# A nanobody interface on a Xenorhabdus bovienii AMP-binding protein

The target is an AMP-binding protein from Xenorhabdus bovienii, or possibly one domain of it: QASPLSARDRVLQFTAVAFDTAVSEIFPTLAAGATLILRPTHLHIPDTEFNAFLQEQRITVLDVPTAFWHLWVQELAAGRCSFSRYLRTVTV

The starting binder is a 122-residue nanobody: QVQLQESGGGLVQAGGSLRLSCAASGTSDSVDLVGWYRQAPGKERELVAGIASYYLIIYADSVKGRFTISRDNAKNTVYLQMNSLKPEDTAVYYCAVFVGPGLPRRGPKEYWGQGTQVTVSS

Modelled complex:
Amino acid sequence: QASPLSARDRVLQFTAVAFDTAVSEIFPTLAAGATLILRPTHLHIPDTEFNAFLQEQRITVLDVPTAFWHLWVQELAAGRCSFSRYLRTVTV
Amino acid sequence: QVQLQESGGGLVQAGGSLRLSCAASGTSDSVDLVGWYRQAPGKERELVAGIASYYLIIYADSVKGRFTISRDNAKNTVYLQMNSLKPEDTAVYYCAVFVGPGLPRRGPKEYWGQGTQVTVSS
């Protein structure tokens, strides 16, 4: 069961800054006192570098587009990645 | 080989609740992702909720806050508690298991149940 955001969370800002992003990612993160981590623009596919970034930054929560999630599952099924142990919630 | 059986579907009025169960049977050593998908008439099958690597919780944005996924390891069963149901939630709900990385395995890497119908009337 996923818990609400808390000050212990490290939330990845996945999408470019816009009104919808501010409502869905930035404001809830700040309201909870959590840490917002900006996604480097070159990390746009769920490859080895993206998964390493999640591990290095200890990301706990992120929202991803459906297409990104589908690619991520394909990488997992092929054995090319595993989810960071710090992740606790993904919203698709 | 894993076999999955869904139960708990039915007809319910909007605002109501249902709890789906997915019982797994057969021989299975490692499961990378287990969860629920749904398919409404004329639409593609979509993720509803999942548990990856035994601890990571995944929800579709459309159900977050209304649906809760949980697991009972002793019964090898995954549950989907569906609250505040809407007519848009009407679909066949499928349990799925995805077996992840390791040595090559014989047989399919994904297993699906037969599905259980959920109908939410307005």

Numbering is sequential along each chain and follows no antibody scheme. All structures and effects on binding are computed by a model, and none is measured.

The target site comprises a strand from Thr89 to Val92, a preceding loop containing Phe83, Leu87 and Arg88, and a helical face bearing Trp69, His70, Val73 and Gln74. The binder's CDR2 pairs with the strand, while CDR1 and CDR3 lie near the helix. Each trial modifies the incumbent, the best design so far, and is compared with it.

## CDR2 and its neighbouring loops

Trial 1 combines L56R, G100Y and P101L, and computed binding goes down sharply. In the incumbent, Leu56 of CDR2 nestles against target Phe83, Leu87 and Val90, while in CDR3 Pro101 meets target Gly79 and Gly100 has no lasting contact. The variant cannot be placed reliably, but a charge in that hydrophobic patch is a plausible cost.

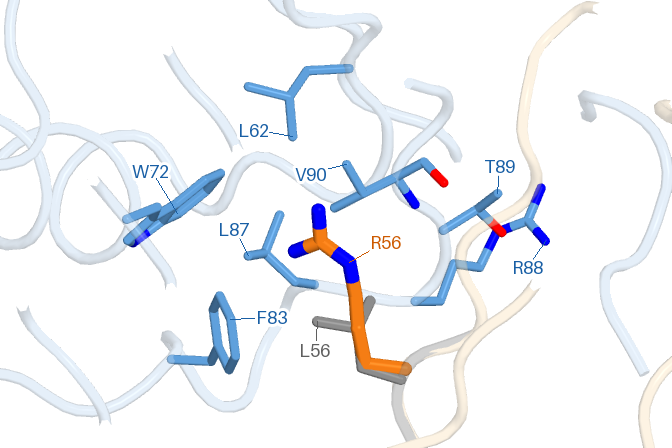
L56R overlaid on the incumbent's pose near target Phe83, Leu87 and Val90, with the old side chain gray, the new one orange and target residues blue. Throughout, dashed lines are the polar contacts of just the one model drawn; the text counts only contacts that most of the models share.

With L33E and Y55L, trial 2 sends computed binding far down. The binder's Leu33, in CDR1, only grazes target Trp69 and Val73, as its Tyr55, in CDR2, does target Arg88. No dependable pose emerges, and a carboxylate may suit those nonpolar helix residues poorly.

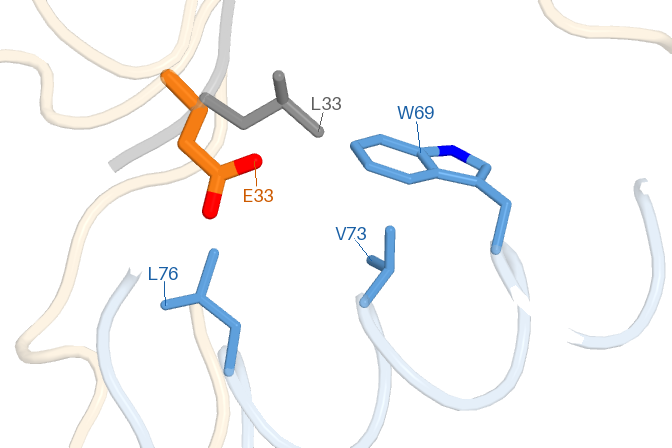
L33E overlaid on the incumbent's pose near target Trp69, Val73 and Leu76.

Trial 3 pairs L56V with I57T; computed binding goes down steeply and the pose becomes uncertain. The incumbent's Ile57 rests on target Gln1 and Ala2 and makes backbone hydrogen bonds to target Arg88 and Val90. Both new residues could fit a strand, so the old contacts do not explain the loss.

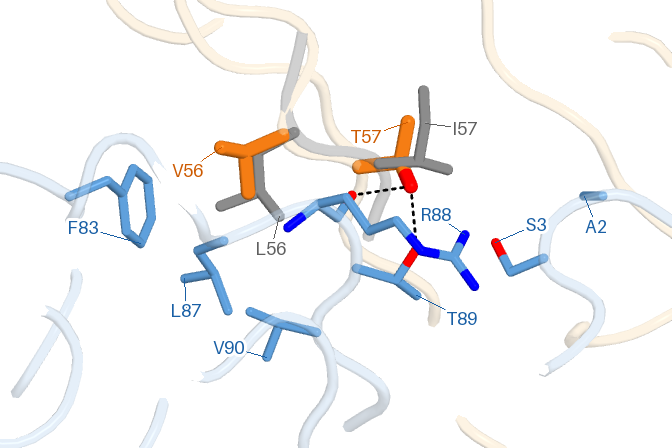
I57T and L56V near target Ala2, Phe83, Arg88 and Val90.

L33N, Y55F and P101V, in trial 4, also take computed binding far down, with no trustworthy pose. The binder gains an amide beside target Trp69, loses a hydroxyl near target Arg88 and gives up proline's rigidity in CDR3. These effects cannot be separated.

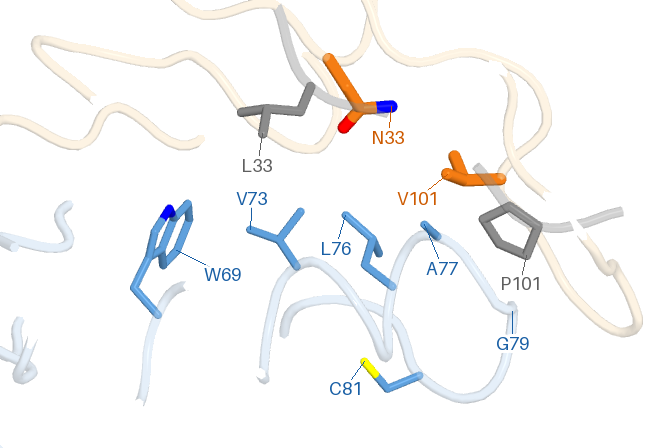
P101V and L33N overlaid on the incumbent's pose near target Trp69, Val73 and Gly79.

Trial 5 introduces Y55R, L56G and Y59K, and computed binding goes down heavily. The incumbent's Tyr59 bonds through its backbone to target Val90 and Val92, but the variant has no settled position. Glycine removes the side chain facing target Phe83, and the added positive charges may be unwelcome near target Arg88.

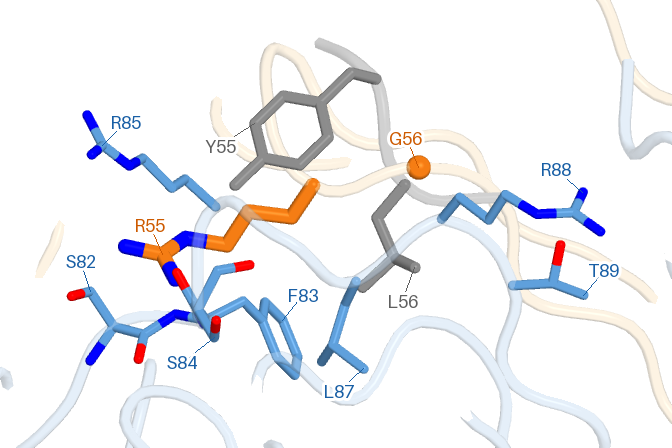
Y55R and L56G overlaid on the incumbent's pose near target Phe83, Arg85 and Arg88.

In trial 6, I57P and Y59N bring computed binding down by a wide margin. Both positions normally pair with the target's backbone. Proline lacks an amide hydrogen and asparagine is a poor strand former, which may explain why no reliable complex is found.

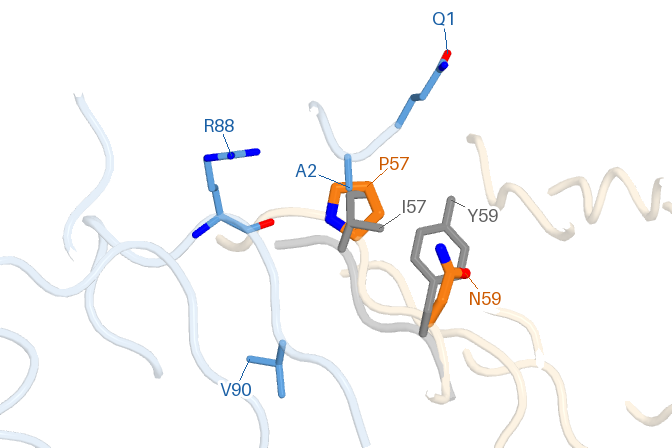
I57P and Y59N overlaid on the incumbent's pose near target Ala2, Arg88 and Val90.

Trial 7 carries L33R, Y55E and I58L, and computed binding goes far down. The binder's Ile58, in CDR2, lies against target Trp69 and Val90. Leucine keeps its size but branches differently, although the two new charges could equally account for the uncertain pose.

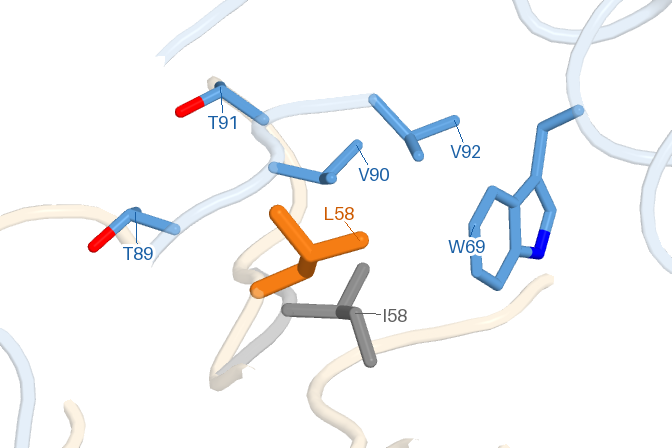
I58L overlaid on the incumbent's pose near target Trp69, Val90 and Val92.

Y55A and I58W follow in trial 8, where computed binding goes down markedly. No credible pose is available, but an indole may be too bulky for the space by target Trp69 and Val90.

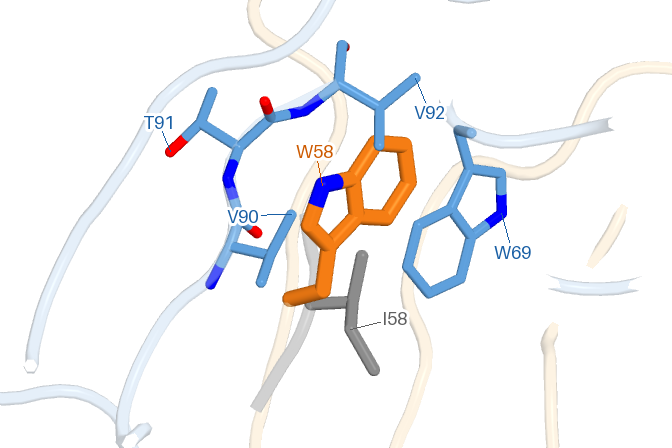
I58W overlaid on the incumbent's pose near target Trp69, Val90 and Val92.

## The helical face and the strand edge

Trial 9 tests L33I and P101I, and computed binding goes down, though less severely. The side chains that faced target Trp69 and Gly79 remain nonpolar, yet the placement is unreliable. Hydrophobicity alone appears insufficient to preserve the complex.

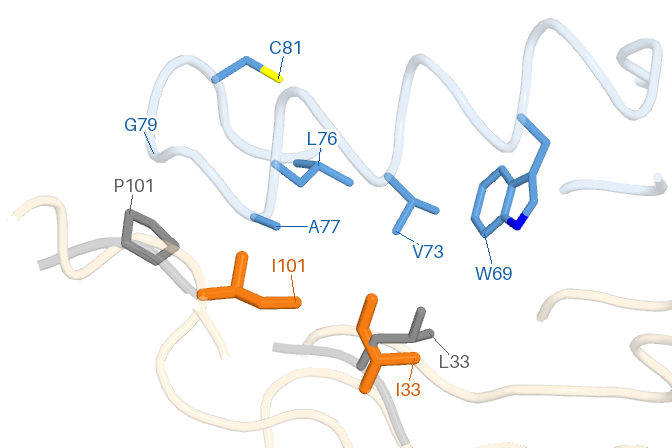
P101I and L33I near target Trp69, Val73 and Gly79.

For S53F with Y59N, in trial 10, computed binding goes down as well, without a firm pose. The incumbent's Ser53, in CDR2, just brushes target Phe83. A ring might crowd that spot, or asparagine might weaken the pairing with target Val90 and Val92.

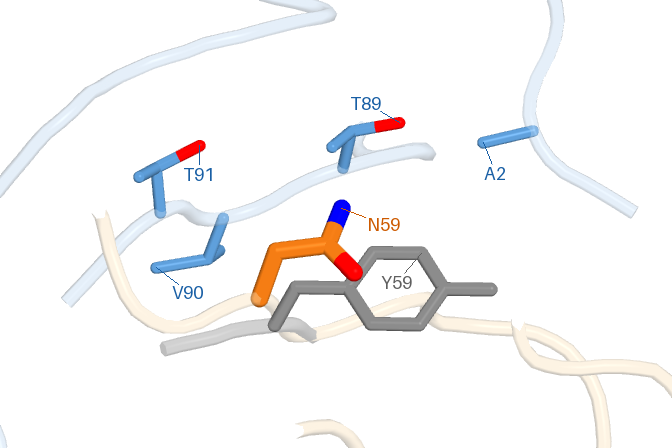
Y59N near target Thr89, Val90 and Thr91.

Trial 11 makes Y55M and L56P, and computed binding goes down sharply. The pose is again doubtful. Proline replaces the leucine facing target Phe83 and Leu87 and may distort the backbone just before the paired segment.

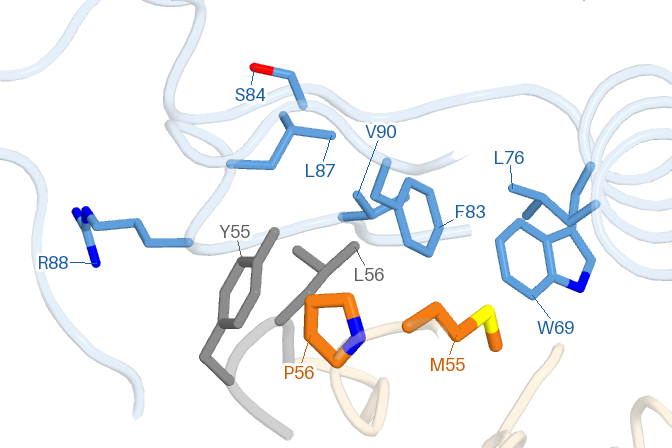
L56P and Y55M near target Phe83, Leu87 and Arg88.

With I57V, I58W and K109I, trial 12 drives computed binding far down and yields no dependable placement. Valine is a mild change, and Lys109 of CDR3 has no persistent target contact. Suspicion falls on the tryptophan beside target Trp69, shared with trial 8 but never tested alone.

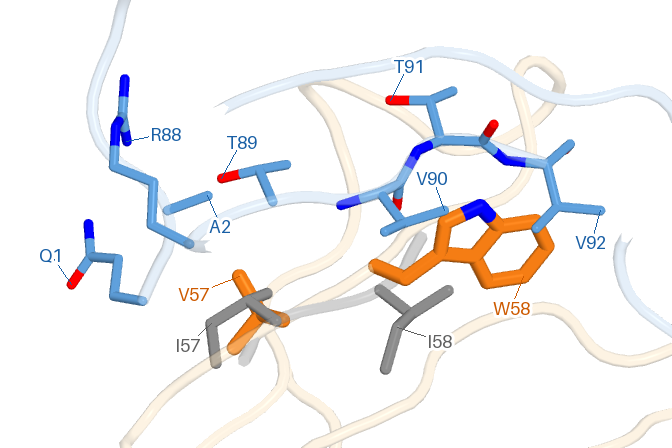
I57V and I58W overlaid on the incumbent's pose near target Ala2, Val90 and Val92.

Trial 13 joins I58N to P101V, and computed binding goes down steeply. A polar amide replaces the hydrocarbon against target Trp69 and Val90, and the proline by target Gly79 is lost. Either could underlie the unresolved pose.

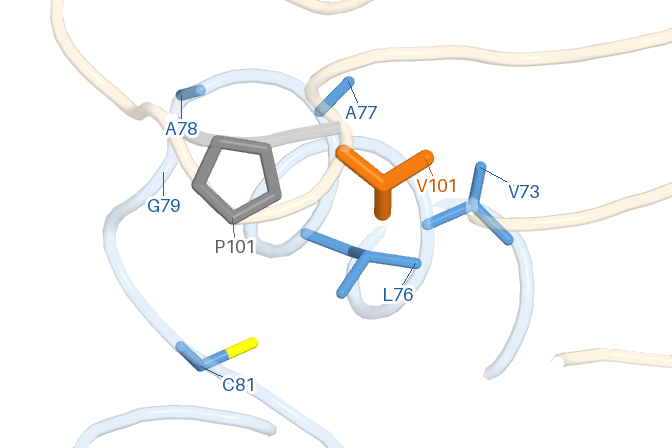
P101V overlaid on the incumbent's pose near target Leu76, Ala78 and Gly79.

D32F and L33D, in trial 14, push computed binding far down. The incumbent's Asp32 leans on target Leu76; the variant, which cannot be positioned reliably, moves that charge along CDR1. Facing target Trp69 and Val73, it would probably lack a polar partner.

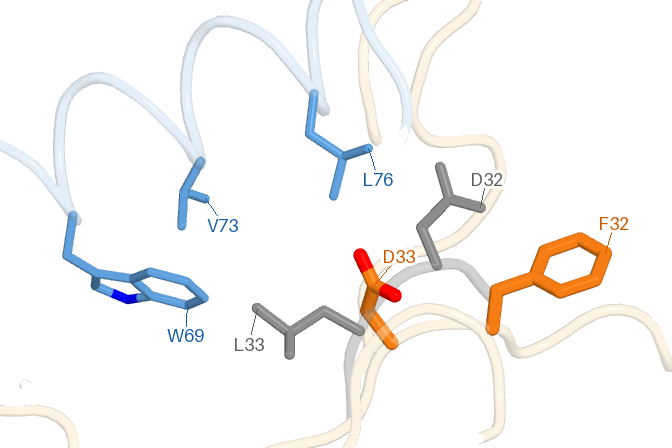
L33D and D32F overlaid on the incumbent's pose near target Trp69, Val73 and Leu76.

Trial 15 applies S53Q and I58P, and computed binding goes down heavily, with no convincing pose. Glutamine adds length near target Phe83, while proline may kink the binder between the residues that bond to the target strand. The starting design remains the incumbent.

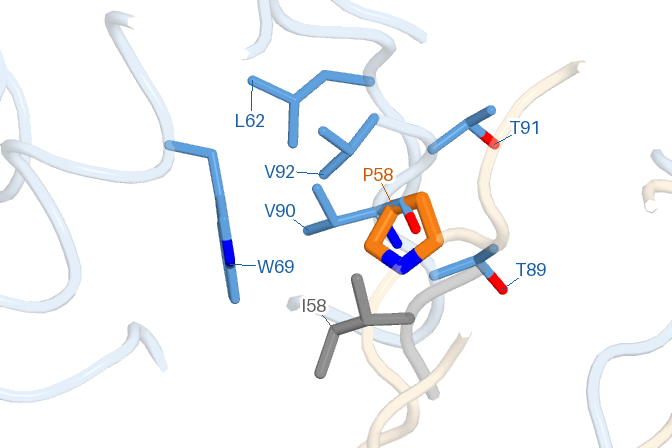
I58P overlaid on the incumbent's pose near target Trp69, Val90 and Val92.

## CDR2, CDR1 and CDR3 across the site

Trial 16 combines I57E and K109T, and computed binding goes up. The binder's Glu57 keeps the backbone bonds to target Arg88 and Val90 but gives up isoleucine's packing on target Gln1 and Ala2. In CDR3, Thr109 now skims target Ala77, and Phe98 settles against target Val73. The added negative charge may suit the vicinity of target Arg88, although no salt bridge appears and neither substitution is isolated. Both enter the incumbent.

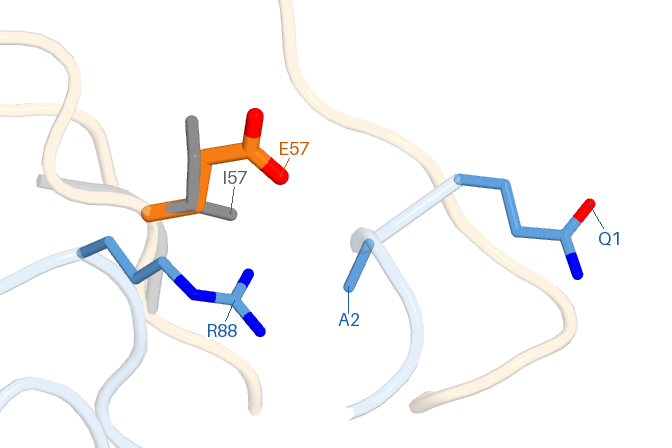
I57E near target Gln1, Ala2 and Arg88.

Trial 17 adds L33Y and S53L, and computed binding goes down sharply. The incumbent's Leu33 lightly meets target Trp69, Val73 and Leu76, and its Ser53 now has no regular contact. Both side chains grow, but without a reliable pose any crowding is conjecture. Neither is kept.

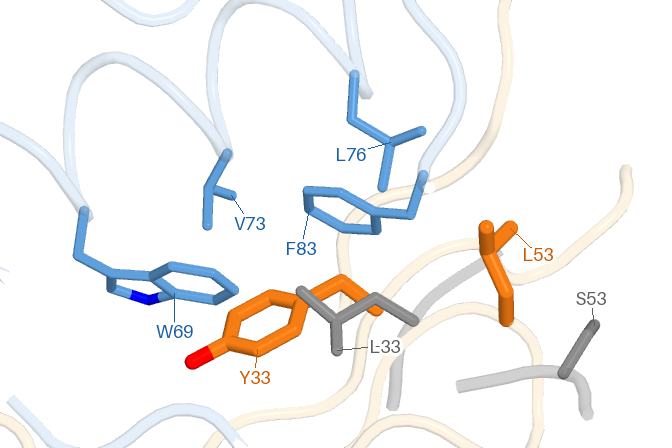
L33Y and S53L near target Trp69, Val73 and Phe83.

In trial 18, L33Y returns with L56V and I58V, and computed binding goes up. The binder's Tyr33 sits firmly on target Trp69 and Val73. Its Val56 keeps target Phe83 and Leu87 while releasing Arg88 and Thr89, and its Val58 adds target Val92 to Trp69 and Val90. The unchanged Tyr55 now hydrogen-bonds to the backbone of target Phe83 and Ser84 and lies against Arg85.

The smaller valines may let CDR2 seat more closely and leave room for the tyrosine. Since L33Y and L56V each appeared earlier in a losing combination, their value seems to depend on their companions. All three substitutions are carried forward.

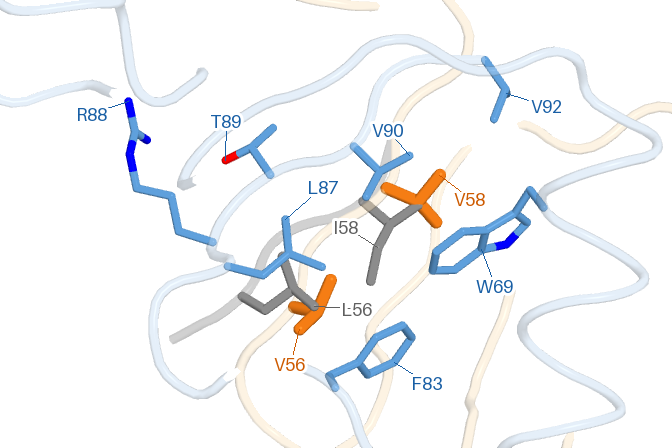
L56V and I58V near target Trp69, Phe83, Leu87 and Val92.

Trial 19 places F98L and E110W in CDR3, and computed binding goes up. The binder's Leu98 retains phenylalanine's contacts with target Val73 and Ala77 and also reaches Gln74. Trp110, replacing a glutamate without stable contacts, hydrogen-bonds to that same Gln74. Elsewhere, binder Tyr33 and Tyr37 gain hydrogen bonds to target Trp69 and His70 respectively, and binder Leu47 meets target Thr66. The pair, whose contributions cannot be separated, appears to settle the nanobody along the helix and is retained.

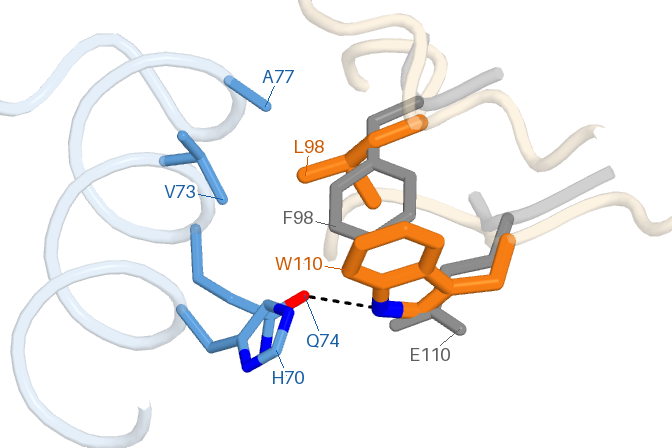
F98L and E110W near target His70, Val73, Gln74 and Ala77.

## What the target asks of a binder

The best design overall carries L33Y, L56V, I57E, I58V, F98L, K109T and E110W. Its modelled interface is confident, and its computed binding is far above that of the start.

Its sequence is: QVQLQESGGGLVQAGGSLRLSCAASGTSDSVDYVGWYRQAPGKERELVAGIASYYVEVYADSVKGRFTISRDNAKNTVYLQMNSLKPEDTAVYYCAVLVGPGLPRRGPTWYWGQGTQVTVSS

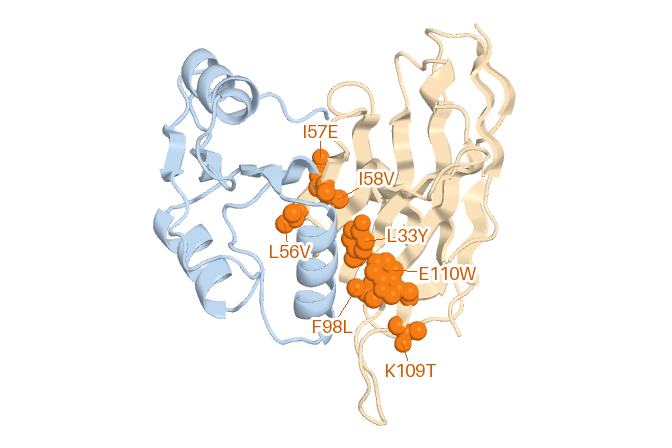
The final complex, with the target pale blue, the binder pale orange and side chains that differ from the start as orange spheres.

The predictions favor a binder that extends the target's strand. Binder positions 57, 59 and 61 supply backbone hydrogen bonds along target Arg88 to Val92, supported by binder Lys64 at target Thr91. Position 57 can carry glutamate, while 56 and 58 are best served here by compact, branched hydrophobic residues facing target Trp69, Phe83, Leu87 and Val90. Tyrosine at binder position 55 offers a hydroxyl suited to the target loop's backbone.

Against the helix, the predictions favor tyrosine at binder position 33, alongside those valines, and leucine at 98, both covering target Val73. Aromatic residues capable of hydrogen bonding, binder Tyr37 and Trp110, engage target His70 and Gln74.

The predictions disfavor proline at binder positions 56 to 58, charge at 33 or 56, a bulky or polar residue at 58, enlargement of Ser53, and replacement of Tyr55, Tyr59 or Pro101. Because every trial changes several residues, these cautions rest on combinations and remain inferences about any single position.